User: The target is a DUF2240 family protein from the DPANN group of archaea, and the sequence may be only one of its domains. A 93-residue minibinder is the starting point.
Target sequence: MIEEESINAREELKRADHLIYVSLKYTRTVDVITSIIARLISAQQMTIDALLEWLEKKKKLKNVDTSKPYKIKVELIRGKLKKDENIIEFLDFYDYLMKIMKAEHLKKEEFRKNVRLIAQDKSGNIIDEVGIEVLKEYYKKVCNQMDNIEKIMK
Starting binder: GSYFEEFLEVLREGDPAVQEAFIAYAKGGSAEELKSLFRQLFEKFKELRDRHPEDAERVVRVIGNIHVHLSDRGAEDAELDSKLEEIGAYYDQ

Predicted starting complex, target first:
């Protein structure tokens, strides 16, 4: 269960890596950018499920149900691990990527190296501009956060 | 094959919702069907890119989405990756 979820999360990161360094490098569309962000979120969700099962194993949660909405799962983990800076930062970054995906999207400079997804809120304020280099940074951040979480769950 | 020109006409009709529906439909094909479609689209890209750049861009968008879907299935192909590199080189000019 916990090990299977961690293996699956790493497989999602492998796919994100290939999409960044092959697909997006050459077919520079916002479609591909959103596909990569979705892979990062999928890896984060699998890690969230592993954390819930780990908390149940440690008897800090009862009757864990990984079929619940991830918003609920995140809040359960925050309640139990509120003093763990690495866990809270991971959950904050998950919420941030979800916010980008739920936002309104504009497309800039598609097919060029400077392709960007522009995420904006309902007021039109820019939340983020996600291009190739930003995606590489987000990928590395998720990888590092998962390394730290795997150490915690040993 | 013969459906290829009908496919381009769908792309030209240009409604983003129709294009998204077609991309979702293409994801239902086998890996070999998607690779075959990829190769046909790449040849069409080369035909279109100088005289019909907007059509070429529509084709490249579909190529990119096919590549993502092949990657999701673990069906990456070095020949197809090389064709992607050629597309990027064209737009770098």
């Amino acid at each position: 269960m916990i090990e299977e979820e961690s293996i699956n999360a790493r497989e999602e990161l492998k796919r994100a890596d290939h999409l960044i360094y092959v697909s997006l490098k050459y077919t520079r569309t916002v479609d591909v950018i959103t596909s990569i962000i979705a892979r990062l979120i999928s890896a984060q969700q699998m890690t969230i499920d592993a954390l819930l099962e780990w908390l149940e194993k440690k008897k800090k949660l009862k009757n864990v149900d990984t079929s619940k909405p991830y918003k609920i799962k995140v809040e359960l983990i925050r309640g139990k691990l509120k003093k763990d800076e690495n866990i809270i930062e991971f959950l904050d970054f998950y919420d941030y990527l979800m916010k980008i995906m739920k936002a309104e999207h504009l497309k800039k400079e598609e097919f060029r190296k400077n392709v960007r997804l522009i995420a904006q809120d309902k007021s039109g304020n820019i939340i983020d501009e996600v291009g190739i280099e930003v995606l590489k940074e987000y990928y590395k951040k998720v990888c590092n956060q998962m390394d730290n979480i795997e150490k915690i769950m040993k | 094959g013969s459906y290829f020109e009908e496919f381009l006409e769908v792309l030209r009709e240009g409604d983003p919702a129709v294009q998204e529906a077609f991309i979702a439909y293409a994801k239902g094909g086998s890996a070999e069907e998607l690779k075959s479609l990829f190769r046909q689209l790449f040849e069409k890209f080369k035909e279109l890119r100088d005289r019909h750049p907007e059509d070429a861009e529509r084709v490249v968008r579909v190529i990119g989405n096919i590549h993502v879907h092949l990657s999701d299935r673990g069906a990456e192909d070095a020949e197809l990756d090389s064709k992607l590199e050629e597309i990027g080189a064209y737009y770098d000019q």
What does the site look like?

Reply: It is mostly helical, with greasy and aromatic residues (L19, V22, Y26, V32, and F111 in a loop) among basic ones (R15, R28, R39, K107, K113) and two acids, D31 and E110. The binder covers it with helices 4 and 5. On helix 4, V68 sits against L19, V32 and S35, V60 meets T27 and F111, and R61 pairs with D31 and E110. On helix 5, L84 and E85 lie on Y26, Y91 on F111, and D92 pairs with R28 and K113. The structures are modelled, and every outcome here is a forecast change in binding, not a measurement.

User: The first candidate is D72T, on the binder's helix 4. Gain, loss, or neutral with respect to binding?

Reply: Neutral, by prediction, so the working design stays as it is. D72 forms a salt bridge with the target's R39. T72 has no charge to keep it, but its backbone hydrogen-bonds to the target's R15. That new contact may offset the lost one.

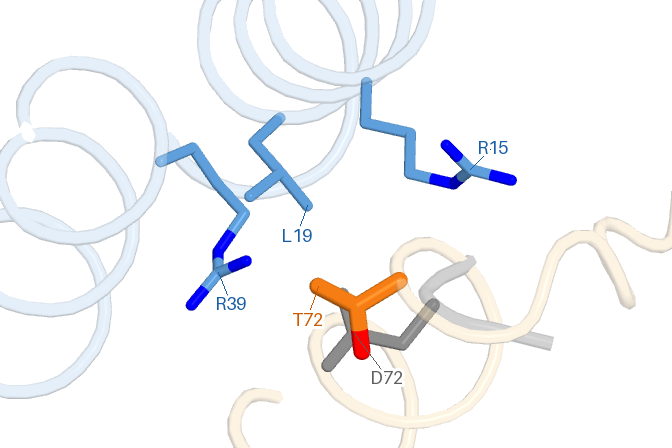
D72T in close-up, with the old side chain gray, the new one orange, and the target's R15, L19 and R39 blue. In every panel, a dashed line is a polar contact in that particular model; the description keeps to bonds found in a majority of the models.

User: Next, four substitutions together: N65Q and D72H on helix 4, D81N and E85D on helix 5. How is binding affected?

Reply: It isn't, really, as far as the prediction goes, and the working design is kept. The binder shifts its pose. N65's hydrogen bond to the target's D31 fades to a marginal touch from Q65, and H72 rests on R15 instead of pairing with R39. N81 moves from V22 to Y26, while D85 stays on Y26. R61 loses its salt bridge with D31 but gains F111. The losses and gains perhaps cancel, though the set can't show what each substitution does alone.

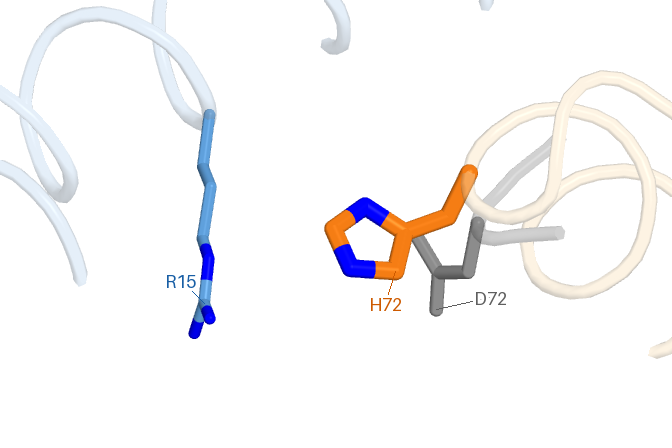
D72H beside the target's R15, with the old binder laid onto the new pose.

User: Is V68M, in the middle of helix 4, a neutral change as far as binding goes?

Reply: No, it's predicted to be detrimental, and V68 stays. M68 still touches the target's L19 and V32, but trades S35 for D31. Elsewhere, R61 loses its salt bridge with D31, and D92 loses the one with K113. The longer methionine probably fits this spot less well than compact valine.

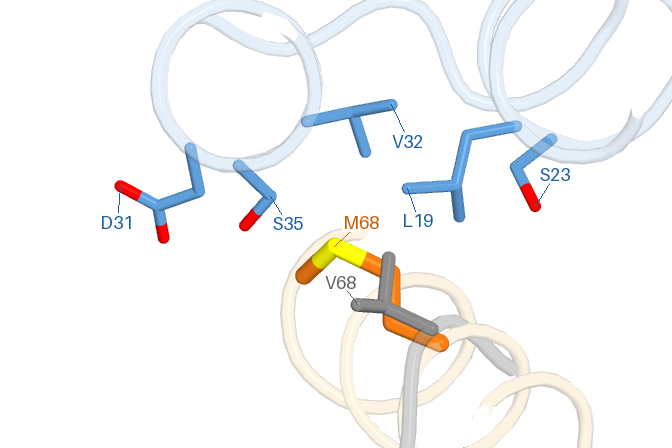
V68M in close-up, with the target's L19, S23, D31, V32 and S35.

User: Now a pair near the end of helix 5, Y91W with D92Y. Is it worth synthesizing if the goal is tighter binding?

Reply: No, it is expected to bind worse, so neither substitution is carried forward. Y91 lies on the target's F111, whereas W91 instead hydrogen-bonds to the backbone of Y26. D92 holds salt bridges with R28 and K113, whereas Y92 has only a hydrogen bond and packing at R28. Losing a negative charge beside basic residues is a likely part of the cost, but the pair doesn't separate the two effects.

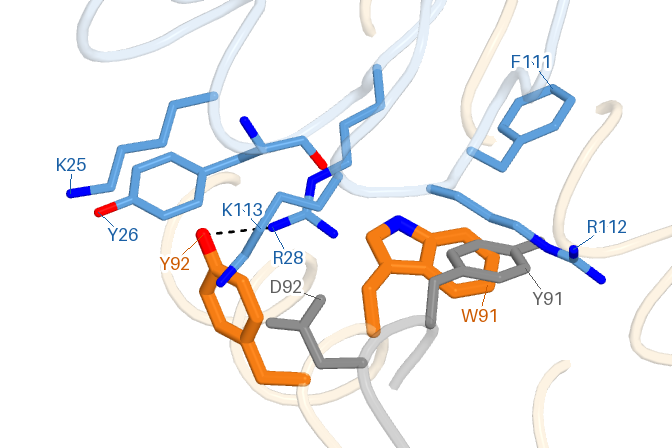
Y91W and D92Y in close-up, with the target's K25, Y26, R28, F111, R112 and K113.

User: Is binding impaired by E57A, on helix 4?

Reply: Yes, impaired, according to the prediction, and E57 is retained. Both E57 and A57 rest on the target's F111, but alanine is smaller and probably covers less of that ring. Other contacts slip too: V60 leaves T27, V68 leaves V32, and D92 loses K113. New contacts with R15, from S71 and E76, don't appear to make up for them.

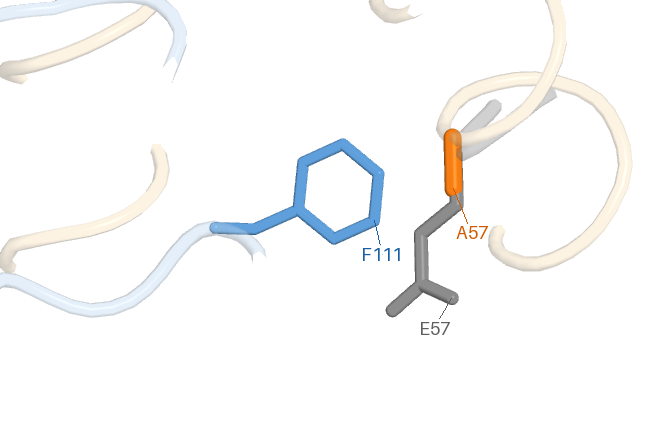
E57A in close-up against the target's F111.

User: G64N puts a side chain on a helix 4 glycine. Is binding to the target worse or better?

Reply: Worse, and by a wide margin in the prediction, so the glycine remains. G64 only grazes the target's S23, T27 and V32, and with N64 the model no longer settles on a trustworthy pose. The likeliest reason is size: helix 4 runs close to the target here, leaving little room for a side chain.

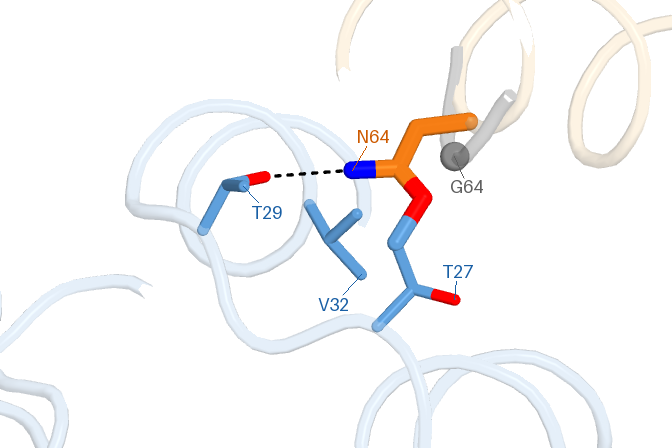
G64N in close-up, with the target's T27, T29 and V32.

User: Y91L takes position 91 from aromatic to aliphatic. Gain, loss, or neutral?

Reply: A gain, as predicted, and Y91L becomes the working design. Y91 touches only F111 on the target, while L91 reaches T27, R28 and F111. R61 also picks up T29, and D81 a hydrogen bond to H18. The smaller, flexible, greasy leucine seems to suit this mixed corner better than a tyrosine ring.

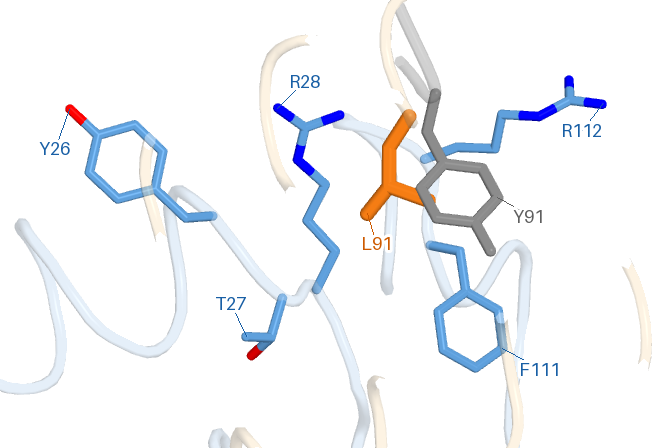
Y91L in close-up, with the target's Y26, T27, R28, F111 and R112.

User: On that new background, how do D81E and E85K together, both on helix 5, affect binding?

Reply: They don't, noticeably, in the prediction, and the working design is unchanged. E81 keeps the hydrogen bond to the target's H18 and the packing on V22, as its acid group is the same. K85 still lies along Y26, despite the reversed charge. The one listed loss is H67's packing on S23.

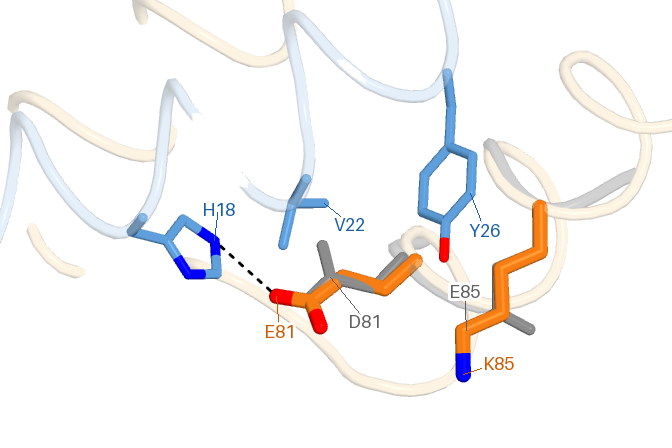
D81E and E85K in close-up, with the target's H18, V22 and Y26.

User: Are V68H on helix 4 and L84D on helix 5, made together, neutral as far as binding goes?

Reply: No, the pair is predicted to be strongly detrimental, and it is dropped. V68 sits against the target's L19, V32 and S35, and L84 against Y26. With H68 and D84 no dependable pose emerges. Two greasy contacts become polar or charged at once, which probably costs the interface its grip, but the shares of each can't be told apart.

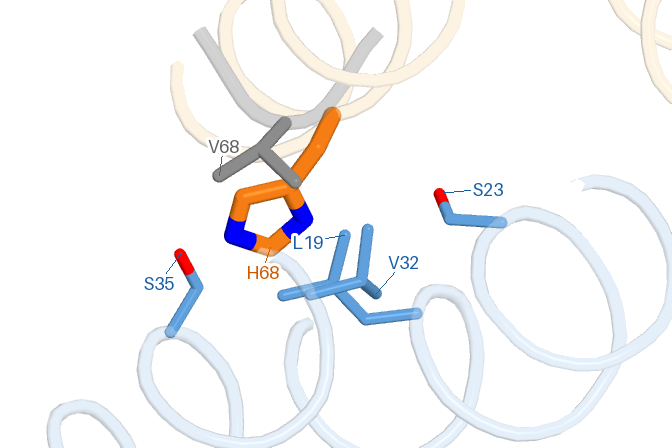
V68H laid onto the earlier design's pose, with the target's L19, S23, V32 and S35.

User: The next candidate combines E13S on helix 1, D72E on helix 4, and K83F and L91Y on helix 5. Is it worth making for tighter binding?

Reply: No, it probably binds worse, going by the prediction, so the working design keeps L91. E72 holds the salt bridge with the target's R39, and positions 13 and 83 have no steady target contact before or after. Y91 falls back to F111 alone, losing T27 and R28, and the contacts from R61 to T29 and D81 to H18 go too. That mirrors the Y91L result, though the other three substitutions could contribute.

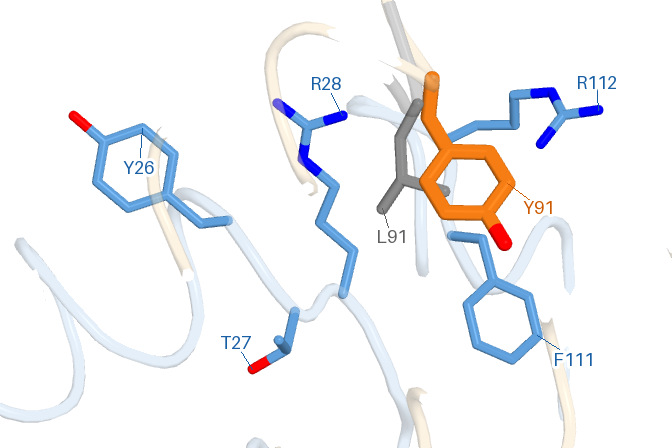
L91Y in close-up, with the target's Y26, T27, R28, F111 and R112.

User: Is binding impaired by E85K on its own?

Reply: No, the prediction has it preserved, with no advantage either, so E85 stays for now. Glutamate and lysine both pack on the target's Y26. Contact with the ring seems to matter more here than the sign of the charge.

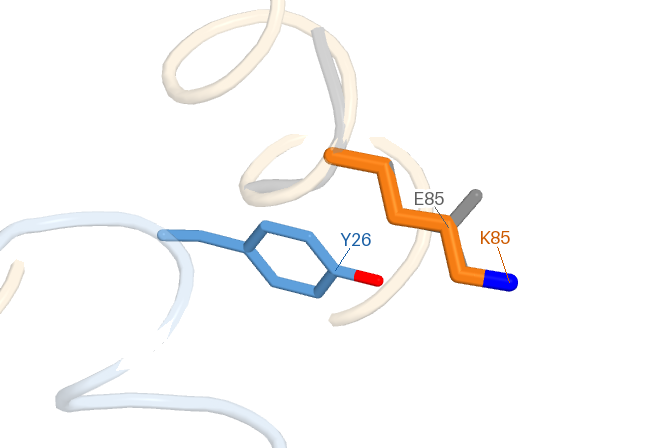
E85K in close-up against the target's Y26.

User: And E20D, on helix 2: is binding worse or better?

Reply: Neither; it is predicted to be unchanged, and the working design stands. Neither E20 nor D20 has a steady target contact, and the negative charge is kept, so little difference would be expected.

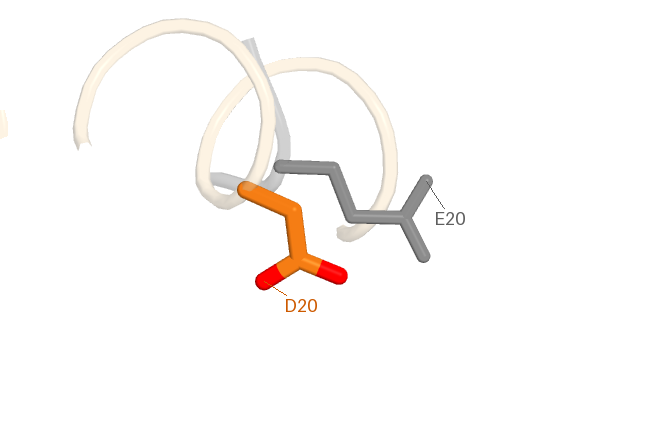
E20D in close-up, with no target residue near enough to be drawn.

User: Now Y25K on helix 2, together with E85K. Gain, loss, or neutral?

Reply: A gain, by prediction, and both substitutions enter the working design. The contacts don't explain it. K85 packs on the target's Y26 just as E85 does, and binder position 25 has no steady target contact either way. Since E85K alone looks neutral, the benefit depends on Y25K being present, whether by itself or in combination.

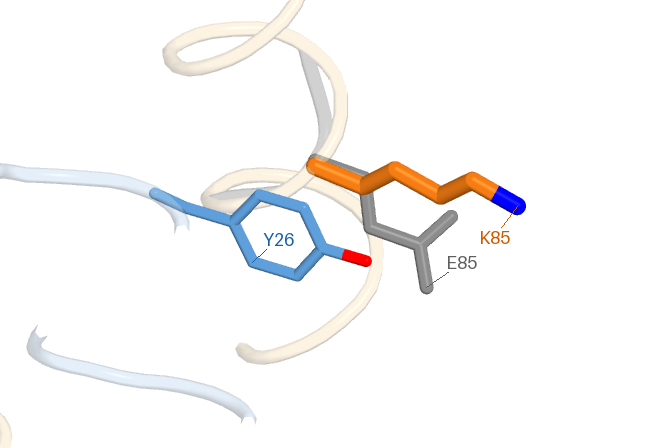
E85K, from the pair with Y25K, in close-up against the target's Y26.

User: How is binding affected by V68L and S71A on helix 4 with D81K and L84V on helix 5?

Reply: Very negatively, in the prediction, and none of the four is kept. In the working design V68 packs on the target's V32 and S35, D81 on V22 and L84 on Y26, while S71 only brushes R15, L19 and R39. The variant yields no reliable pose. Altered side-chain size at 68 and 84 and a reversed charge at 81 may all disturb the fit, and the set doesn't say which matters most.

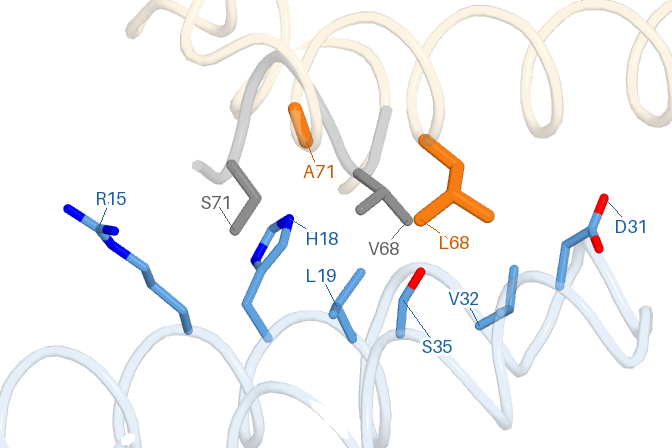
V68L and S71A in close-up, with the target's R15, H18, L19, D31, V32 and S35.

User: Is the set E57R, S71M, L84T and K85R a neutral change?

Reply: No, it's predicted to be heavily detrimental, and the working design is untouched. E57 rests on the target's F111, and L84 and K85 on Y26; with the four replacements the modelled pose is no longer credible. One plausible factor is L84T, which puts a smaller, more polar side chain against Y26, but no single substitution can be blamed.

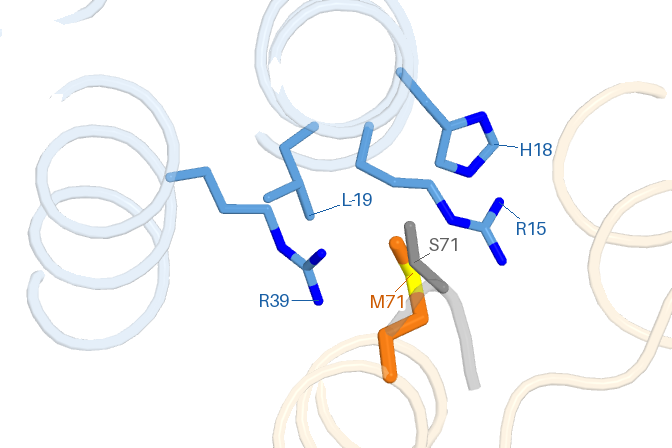
S71M in close-up, with the target's R15, H18, L19 and R39.

User: Then E13S on helix 1, E20D on helix 2, H52S in a loop and D81E on helix 5. Worth synthesizing for tighter binding?

Reply: Yes, likely worth it on the prediction, and all four join the working design. The contacts offer little reason. E81 packs on the target's V22 as D81 does, positions 13 and 52 have no steady target contact, and D20 now lies near D31, a like charge that should not help. H67 even loses S23 as a packing partner. The gain belongs to the set as a whole.

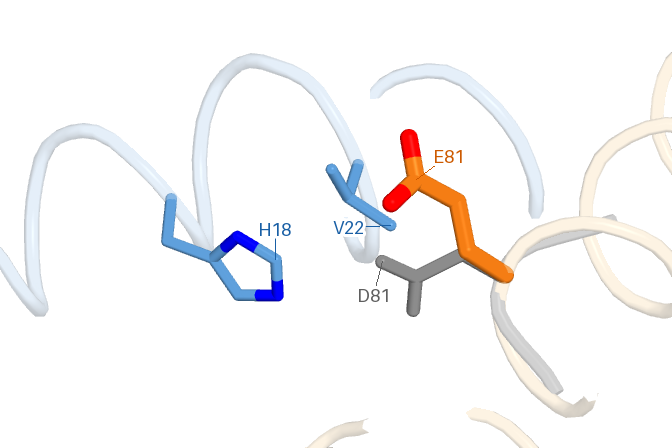
D81E in close-up, with the target's H18 and V22.

User: Is binding impaired by E76T in the loop after helix 4, with E81D, G88R and L91Y on helix 5?

Reply: Yes, severely impaired, by prediction, and the working design is kept. T76 loses the target's H18, and D81 loses V22. R88 packs on Y26 and R28 but brings its positive charge near the target's K25 and R28, a probable source of repulsion. Y91 keeps F111 but gives up T27, R28 and the backbone hydrogen bond L91 makes to R112. The blame can't be divided among the four.

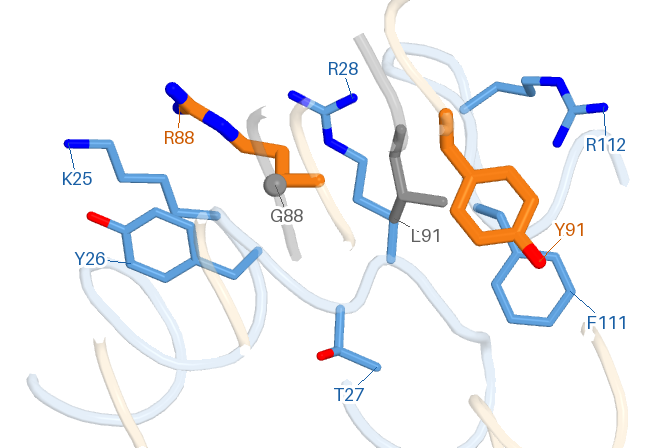
L91Y and G88R in close-up, with the target's K25, Y26, T27, R28, F111 and R112.

User: So which design comes out on top?

Reply: The working design, with E13S, E20D, Y25K, H52S, D81E, E85K and Y91L, is the overall best, and is predicted to bind far better than the start.
Best design: GSYFEEFLEVLRSGDPAVQDAFIAKAKGGSAEELKSLFRQLFEKFKELRDRSPEDAERVVRVIGNIHVHLSDRGAEDAELESKLKEIGAYLDQ
Its modelled interface is confident. L91 spans the target's T27, R28 and F111, V68 sits on L19, V32 and S35, R61 pairs with D31 and E110, and D72 pairs with R39.

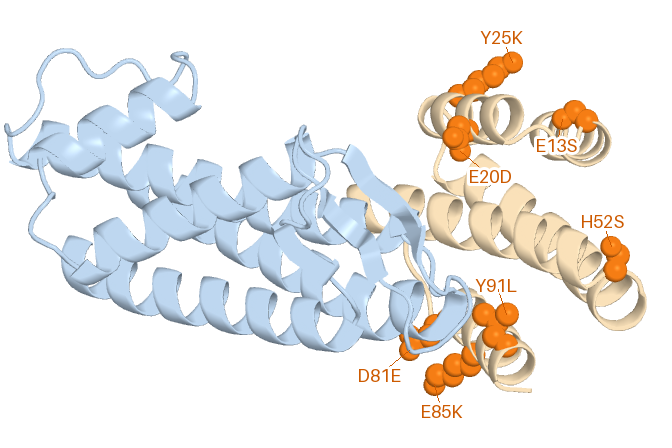
The whole final complex, with the target pale blue, the binder pale orange, and the side chains that differ from the start as orange spheres.

User: What does this target want from a binder?

Reply: The predictions favor compact, greasy side chains at the center. At 68, valine is preferred: methionine alone is predicted to weaken binding, and histidine and leucine both appear in sets that fail badly. At 84, leucine on the target's Y26 looks important, since aspartate, valine and threonine all occur in failing sets, though never alone. At 91, leucine beats tyrosine in the direct swap, and both sets that restore tyrosine do worse.

Glycine at 64 should stay bare, and glutamate at 57 is better than alanine over F111. Charge should complement the target: R61 faces D31 and E110, and D92 faces R28, although R61 is never varied and D92 only alongside Y91. Adding positive charge near the target's K25 and R28, as G88R does, looks unwise, with the caveat that it is tested only in a set.

Some positions are forgiving. At 72, losing the salt bridge with R39 appears tolerable, and at 85 either charge works if the side chain still covers Y26. At 81, aspartate and glutamate both serve beside V22, while lysine appears only in a failing set. Finally, the changes at 13, 20, 25 and 52 arrive in sets with predicted gains that the contacts don't explain, so they are better treated as leads to test singly than as rules.